Student: The target is an HTH arsR-type domain-containing protein from Tepidibacillus, possibly just one domain of it: MNEIEKQAEILKILGDKTRLTIFSLLKVRELCVCELTDLLDVSQPAISQHLRKLKLLNLVKERKVGQWVHYSIRKPNEDELLLKSIIDHLPDMTSMIMILDQGKSCNFSEAKK

The starting binder is a nanobody, numbered sequentially rather than by an antibody scheme: QVQLQESGGGLVQPGGSLRLSCTASESISNLMAMGWYRQISGKERELVARIFLLFNKIDYSDSVKGRFTITRDNTKNTVYLQMNSLKRGDTAVYYCNAIKSTTRPSENIWGQGTQVTVSS

Backbone model:
């Protein structure tokens, strides 16, 4: 696949408002589906579908902890300049995540039970 | 620089109602979130209600759910907090909050606060 096709796919997949917002949240820290559902008020199946599309392009990685799957941004390689530039220019979602006043969701706290 | 102007506080009897207003100095479509926090005397500032403007997602604290309603009017750059069935425990200073998120570190912007007192 040539460079135009690669860049077109990245832009196409990240060109969705919900999916770009998910990607921007994952830049702040690792999150699970239930945390993303809480932040965005988007159905869990819809969140999972967005994450699947990101994973198919290797934009995110999974980490399993018990029954829970945690997602994070995959670190771009040195030659992935477009992806690095997109990540560097994402809006800062830190304040949005820190307003999660339950603070502690279905991830590590609930994974213990 | 975004500035927030609050109004609508005051004294009310238990069971009464108040409506708080918060007007932003710029279009609220440029903001990520707006909402209300409160500080009960001797306690930390706590979330009351928040709207994520991008997705119109609304969060309420458990203590106010069903009694308080947050709404917005984009044409007036204003967010409202309708407070019904007020209890003595709702007595606090209420602060409007906005989050402006850009490619820089996000800005957390606060109003001056308005006193709400629920007293019999």
């Amino acid at each position: 696949m040539n460079e135009i096709e690669k860049q077109a796919e990245i832009l196409k997949i990240l060109g969705d408002k919900t999916r770009l917002t998910i990607f921007s949240l994952l830049k702040v820290r690792e999150l699970c589906v239930c945390e993303l559902t809480d932040l965005l008020d988007v159905s869990q199946p819809a969140i999972s579908q967005h994450l699947r599309k990101l994973k198919l392009l290797n934009l995110v990685k999974e980490r399993k902890v018990g029954q829970w799957v945690h997602y994070s941004i995959r670190k771009p390689n040195e030659d992935e300049l477009l992806l690095k530039s997109i990540i560097d220019h994402l809006p800062d979602m830190t304040s949005m995540i820190m307003i999660l006043d339950q603070g502690k969701s279905c991830n590590f706290s609930e994974a213990k039970k | 620089q975004v500035q927030l102007q609050e109004s609508g506080g005051g004294l009310v009897q238990p069971g009464g109602s108040l409506r708080l207003s918060c007007t932003a100095s710029e279009s609220i479509s440029n903001l990520m979130a707006m909402g209300w926090y409160r500080q009960i005397s001797g306690k930390e500032r706590e979330l009351v209600a928040r709207i994520f403007l991008l997705f119109n997602k609304i969060d309420y604290s458990d203590s106010v759910k069903g009694r308080f309603t947050i709404t917005r009017d984009n044409t007036k750059n204003t967010v409202y907090l309708q407070m019904n069935s007020l209890k003595r425990g709702d007595t606090a200073v209420y602060y409007c909050n906005a989050i402006k998120s850009t490619t820089r570190p996000s800005e957390n912007i606060w109003g001056q606060g308005t006193q709400v007192t629920v007293s019999s």

Where is the site?

Tutor: It spans the target's helical Lys17, Thr18 and Thr21, the stretch from Thr37 to Asp41, and helix and loop residues between His89 and Gln102. Every structure and outcome here is computed, not measured.

Student: Explain whether Glu107Thr, in CDR3, gains or loses affinity against the starting design.

Tutor: The start has no reliable pose, so Glu107's partners are unknown. Predicted affinity is about conserved. The mutant cannot be placed either, and the start remains the incumbent, our best so far.

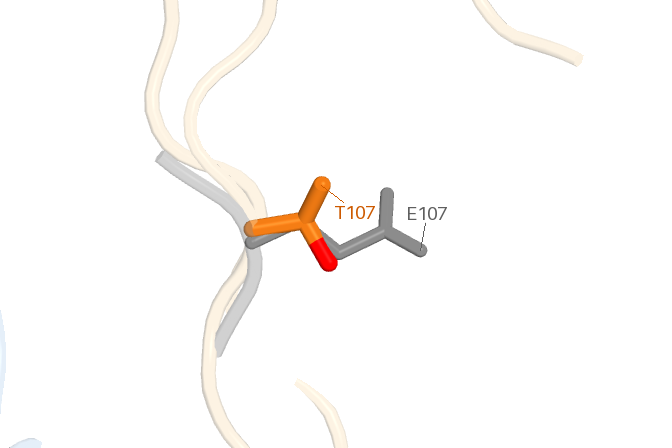
Glu107Thr, old side chain gray and new orange, with no target residue (blue in other close-ups) near enough to draw. Dashes in these pictures mark polar contacts in a single prediction; the discussion ignores those that don't recur across predictions.

Student: Can Ile99Thr, also in CDR3, out-bind the incumbent?

Tutor: No, it is predicted to tie. Neither design docks convincingly, so there are no contacts to compare.

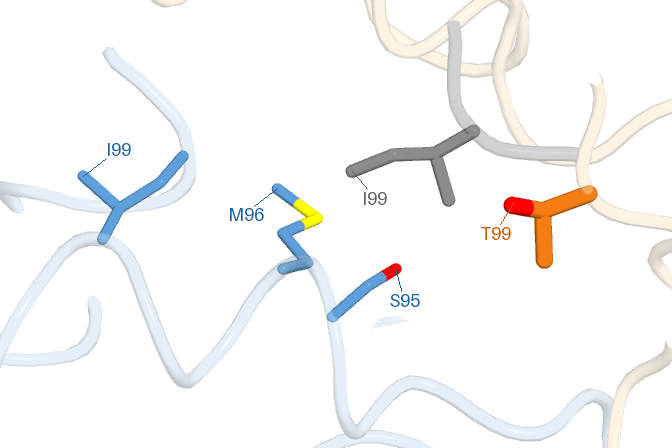
Binder swap Ile99Thr with target Ser95, Met96 and Ile99.

Student: Does Lys57Thr, in CDR2, reduce affinity?

Tutor: Yes, it reduces predicted affinity. With both poses uncertain, the cause is unclear.

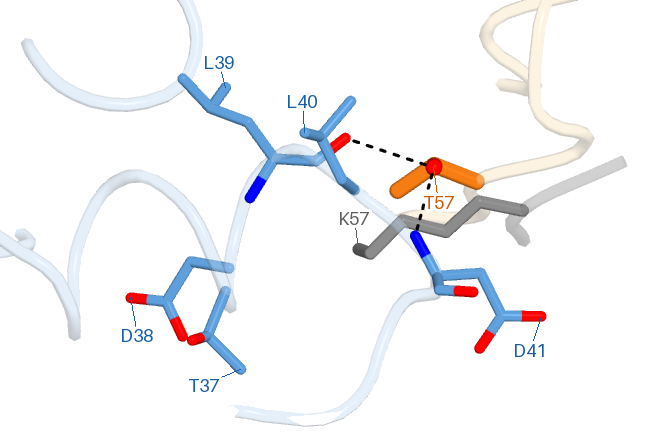
Lys57Thr with target residues Thr37 through Asp41.

Student: Gain, loss or no change from Ala33Val, in CDR1?

Tutor: A predicted gain, making this the incumbent. A credible pose emerges, with Val33 against target Met96 and Ile99. Valine's extra methyl groups probably reach a hydrophobic patch that alanine cannot.

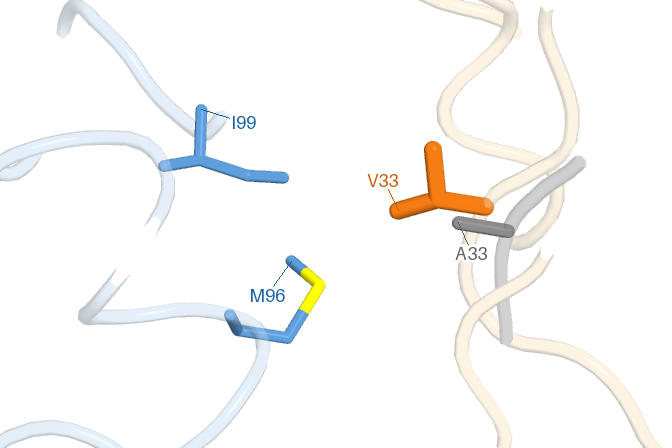
Ala33Val with target Met96 and Ile99.

Student: Does Ser106Gly, in CDR3, gain or lose affinity?

Tutor: Ser106 rests on target Asp92, hydrogen-bonds to it through its own backbone, and bonds to target Ser95's backbone and side chain. The mutant loses predicted affinity. Glycine keeps only the backbone bond. Binder Arg50 reaches target Ile99, but binder Ser101 and Arg104 lose bonds to target Asp92 and Leu90. The hydroxyl may help anchor the loop.

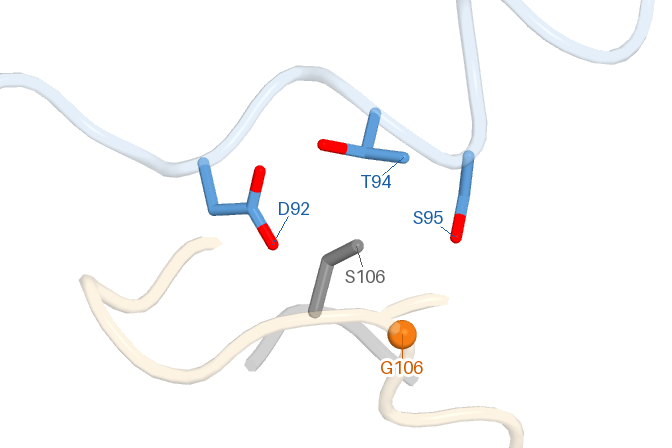
Ser106Gly with target Asp92, Thr94 and Ser95.

Student: Can Asn108Asp, in CDR3, beat the incumbent?

Tutor: Asn108 only grazes target Ser95. The mutant is predicted to fall far short, and has no dependable pose. Perhaps negative charge is unwelcome here, though so faint a contact explains little.

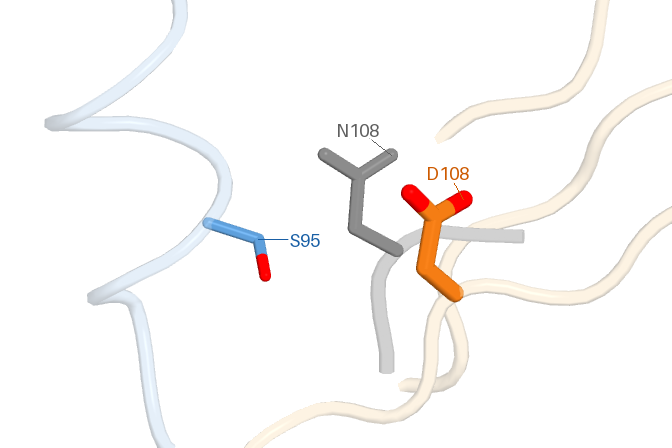
Asn108Asp with target Ser95.

Student: Does Val33Ile + Asp59Gly + Thr103Asp reduce affinity?

Tutor: Val33 sits on target Met96 and Ile99, Asp59 in CDR2 has no steady partner, and Thr103 in CDR3 brushes target Asp92. Yes, predicted affinity drops sharply. The pose becomes uncertain, and no single swap can be blamed.

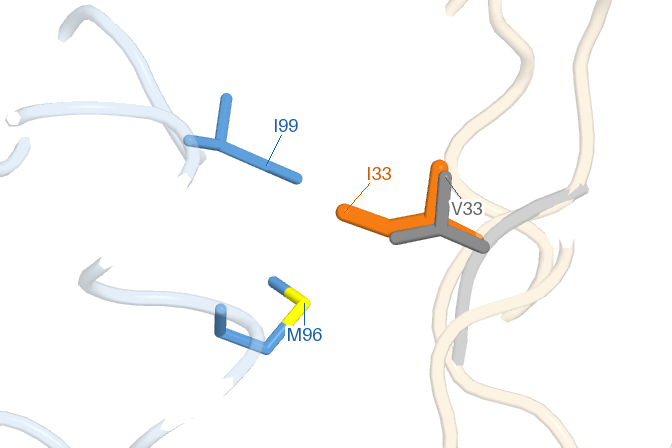
Val33Ile, overlaid on the earlier design's pose, with target Met96 and Ile99.

Student: Gain, loss or no change from Asp59Glu + Ile99Leu + Glu107Arg?

Tutor: Asp59 has no lasting contact, binder Ile99 lies against target Ser95 and Ile99, and Glu107 skims that serine. A large predicted loss. No trustworthy pose remains to help separate the swaps.

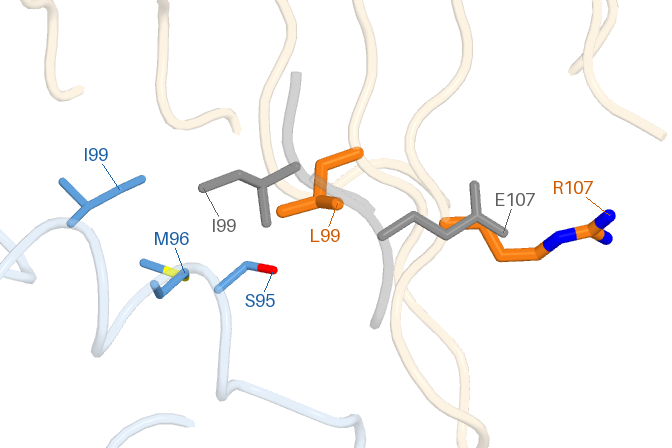
Binder swaps Ile99Leu + Glu107Arg with target Ser95, Met96 and Ile99.

Student: Explain whether Pro105Glu, in CDR3, gains or loses affinity.

Tutor: Pro105 hardly reaches target Asp92. The mutant gains predicted affinity and becomes the incumbent. Glu105 is equally peripheral, but binder Thr102 replaces Ser101 in pairing backbones with Asp92, and Thr103 meets target His89. Binder Arg104 releases the backbone of target Asp88 and Leu90. Removing proline plausibly lets the loop settle differently.

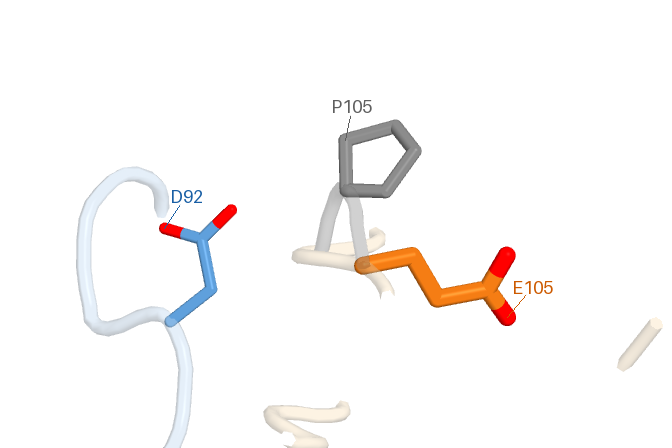
Pro105Glu with target Asp92.

Student: Can Ile99Leu alone out-bind this incumbent?

Tutor: Binder Ile99 now touches target Ser95, Met96 and Ile99. No, the mutant falls short in the prediction. Leucine loses Met96 while keeping the others. Since the side chains are isomers, shape is the likelier cause than hydrophobicity.

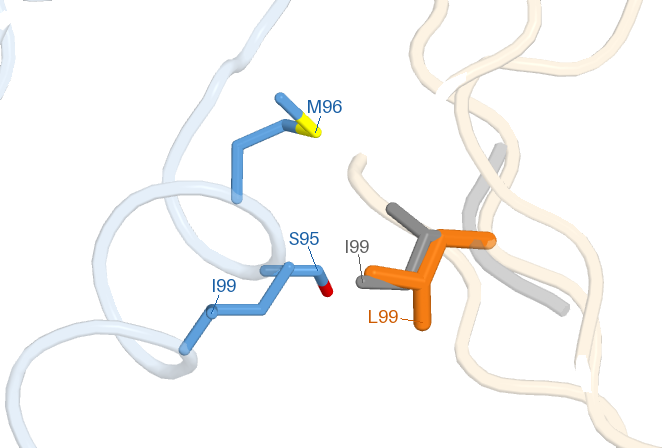
Binder swap Ile99Leu with target Ser95, Met96 and Ile99.

Student: Does Thr103Pro + Glu107Thr + Asn108Val reduce affinity?

Tutor: Thr103 leans on target His89, while the other two graze target Ser95. No, it raises predicted affinity, and all three swaps enter the incumbent. Those contacts persist, and binder Ser106 adds hydrogen bonds to target Thr94's backbone and, through its own backbone, to Ser95. The loop may be better seated, but the credit belongs to the combination.

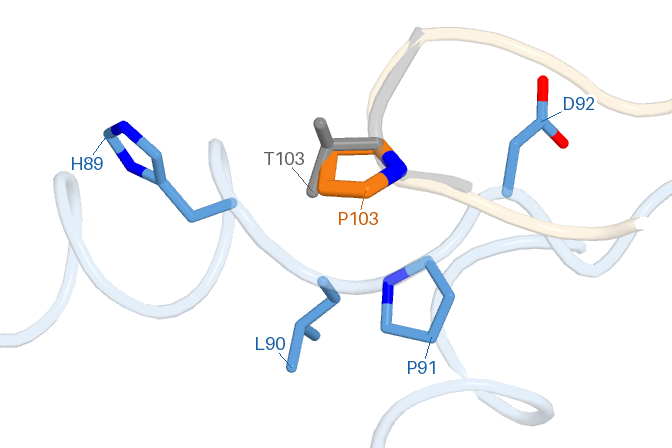
Thr103Pro with target His89, Leu90, Pro91 and Asp92.

Student: Gain, loss or no change from Leu54Phe + Ile99Arg + Val108Tyr?

Tutor: Leu54, in CDR2, contacts target Lys17. Binder Ile99 covers target Ser95, Met96 and Ile99, and Val108 brushes that serine. A large computed loss, leaving no clear pose. Arginine could be costly on a hydrophobic patch, but either new ring might also crowd the interface.

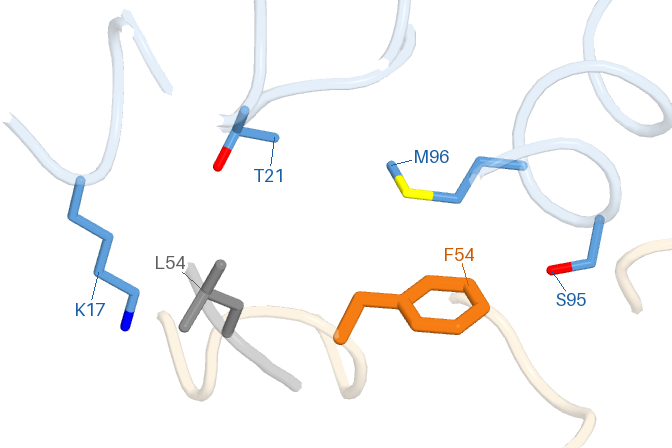
Leu54Phe with target Lys17, Thr21, Ser95 and Met96.

Student: Does Lys57Ser + Pro103Ser + Ser106His gain or lose affinity?

Tutor: Lys57 lies along target Asp38, Leu39, Leu40 and Asp41, hydrogen-bonding to Asp38's backbone. Pro103 meets target His89, and Ser106 bonds to target Asp92, Thr94 and Ser95. The mutant loses much predicted affinity and cannot be placed reliably. Any of these swaps could be responsible.

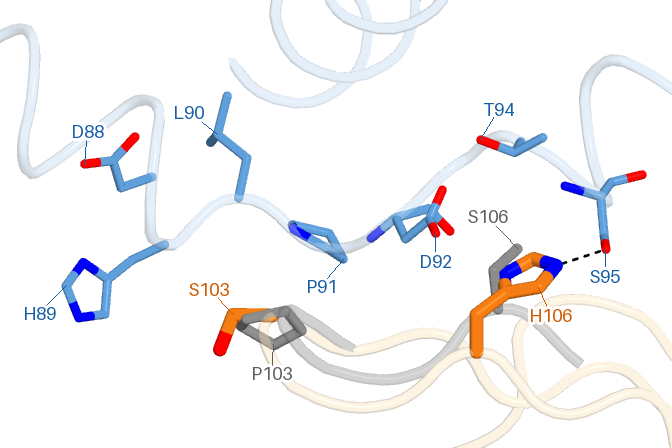
Pro103Ser + Ser106His with target residues including His89, Asp92, Thr94 and Ser95.

Student: Can Ser106Asp out-bind the incumbent?

Tutor: Ser106 bonds to the backbone of target Asp92, Thr94 and Ser95, and to Ser95's side chain. No, it roughly ties in the prediction, so serine stays. Aspartate touches all three and still bonds to Ser95, while binder Ile99 loses target Met96. Those polar contacts may offset placing a like charge near Asp92.

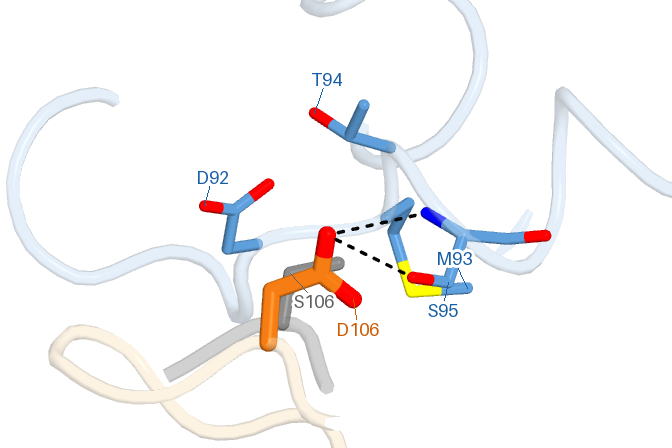
Ser106Asp with target Asp92, Met93, Thr94 and Ser95.

Student: Does Lys57Asp reduce affinity?

Tutor: Lys57 runs along the target from Asp38 to Asp41. Yes, modelled affinity falls steeply, and no convincing pose survives. A short acid probably lacks lysine's reach, cannot donate its hydrogen bond, and repels the target's aspartates.

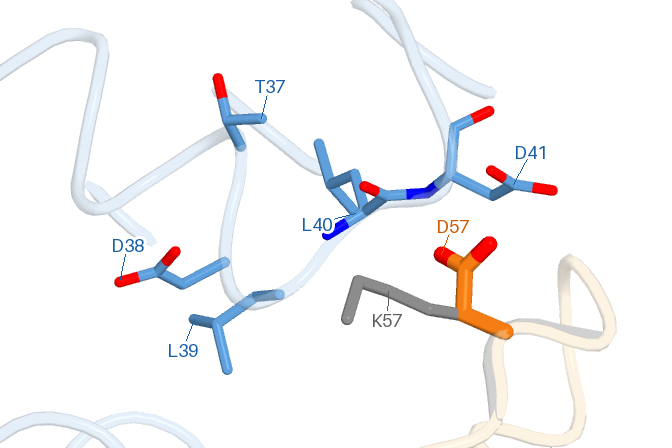
Lys57Asp, overlaid on the earlier design's pose, with target Thr37 through Asp41.

Student: Gain, loss or no change from Ser101Met, in CDR3?

Tutor: Ser101 hydrogen-bonds to target Asp92's backbone. A large predicted loss. Methionine trades that bond for packing against target Asp92, Met93 and Met96. Binder Ser106 adds contacts, but binder Val33 and Ile99 lose Met96, and binder Phe52 loses target Leu39. The longer side chain seems to displace its neighbours.

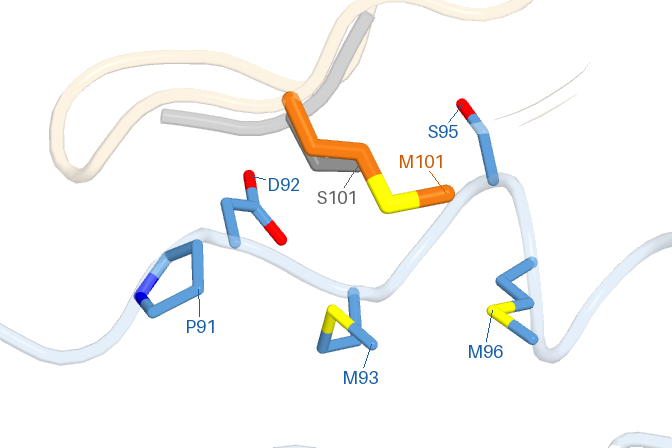
Ser101Met with target residues including Asp92, Met93 and Met96.

Student: Explain whether Ser106Arg gains or loses affinity.

Tutor: Ser106 holds target Asp92, Thr94 and Ser95 through hydrogen bonds. The mutant is predicted to lose heavily, with no settled pose. Arginine complements Asp92's charge, yet aspartate is the tolerated swap, suggesting that compact hydrogen bonding matters more than charge.

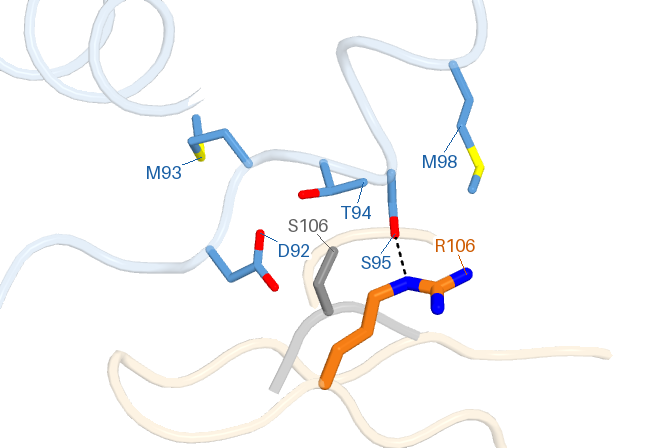
Ser106Arg with target Asp92 through Ser95, and Met98.

Student: Can Ser101Asn + Pro103Thr + Glu105Ser beat the incumbent?

Tutor: Ser101 bonds to target Asp92's backbone, Pro103 rests on target His89, and Glu105 skims Asp92. No, it is expected to fall far short. Those contacts survive, Asn101 adds packing against target Asp92 and Met93, and Ser106 against target Thr94, but binder Ile99 loses target Met96. Crowding at 101 is possible, though the contacts don't explain a loss this large.

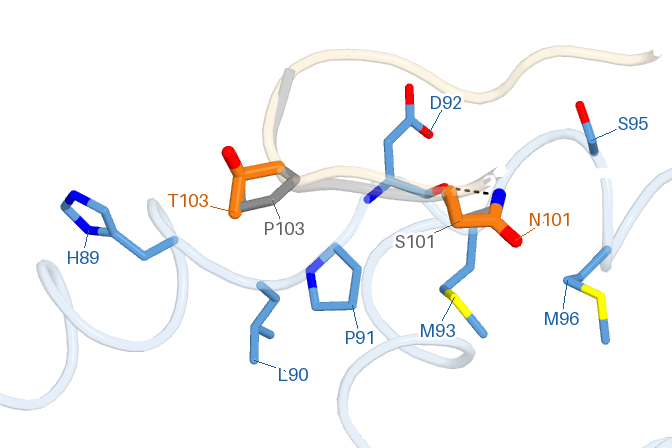
Ser101Asn + Pro103Thr with target residues including His89, Asp92, Met93 and Met96.

Student: Does Phe55Leu, in CDR2, reduce affinity?

Tutor: Phe55 spans target Lys17, Thr18, Thr21 and Leu40. Yes, it reduces predicted affinity. Leucine keeps Lys17 and Leu40 but misses both threonines, probably because it lacks the ring's breadth.

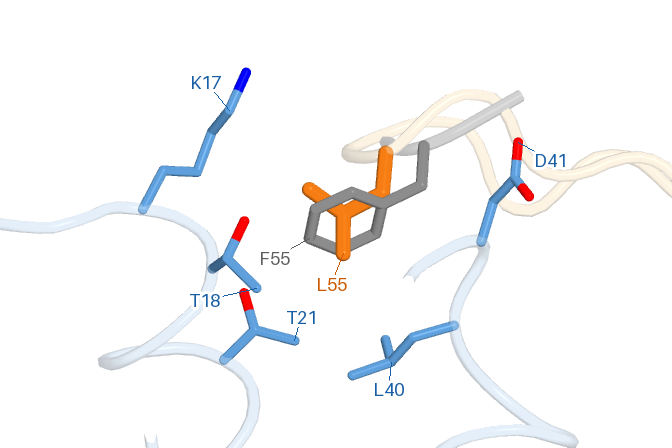
Phe55Leu with target Lys17, Thr18, Thr21, Leu40 and Asp41.

Student: Which design comes out best overall?

Tutor: The one carrying Ala33Val + Thr103Pro + Pro105Glu + Glu107Thr + Asn108Val. It is predicted to bind far better than the start, with moderate confidence in its interface: QVQLQESGGGLVQPGGSLRLSCTASESISNLMVMGWYRQISGKERELVARIFLLFNKIDYSDSVKGRFTITRDNTKNTVYLQMNSLKRGDTAVYYCNAIKSTPRESTVIWGQGTQVTVSS

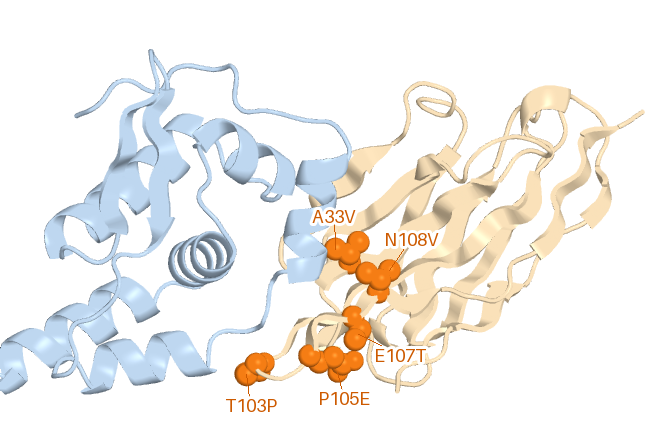
The final complex, target pale blue and binder pale orange, with side chains that differ from the start as orange spheres.

Student: What does this target want from a binder?

Tutor: The predictions favor hydrophobic cover over target Met96 and Ile99, with valine at binder position 33 and isoleucine at 99. Binder Met32, Arg50 and Phe52 also touch this patch, though no swap tests them. In CDR2 they favor a broad aromatic ring at 55, beside Leu54, and a long, positive lysine at 57 along the target's acidic stretch.

In CDR3 they favor small hydrogen-bonding side chains facing target Asp92 to Ser95: serine at 101, and serine or aspartate at 106. Binder Thr102 pairs backbones with Asp92, and glutamate is preferred to proline at 105. Pro103, against target His89, is supported only together with Thr107 and Val108.

They disfavor bulk at 101, glycine or arginine at 106, aspartate at 57 or 108, threonine at 57, and leucine at 55 or 99. Added packing or a complementary charge seems a poor trade when it disturbs the fit of neighbouring residues.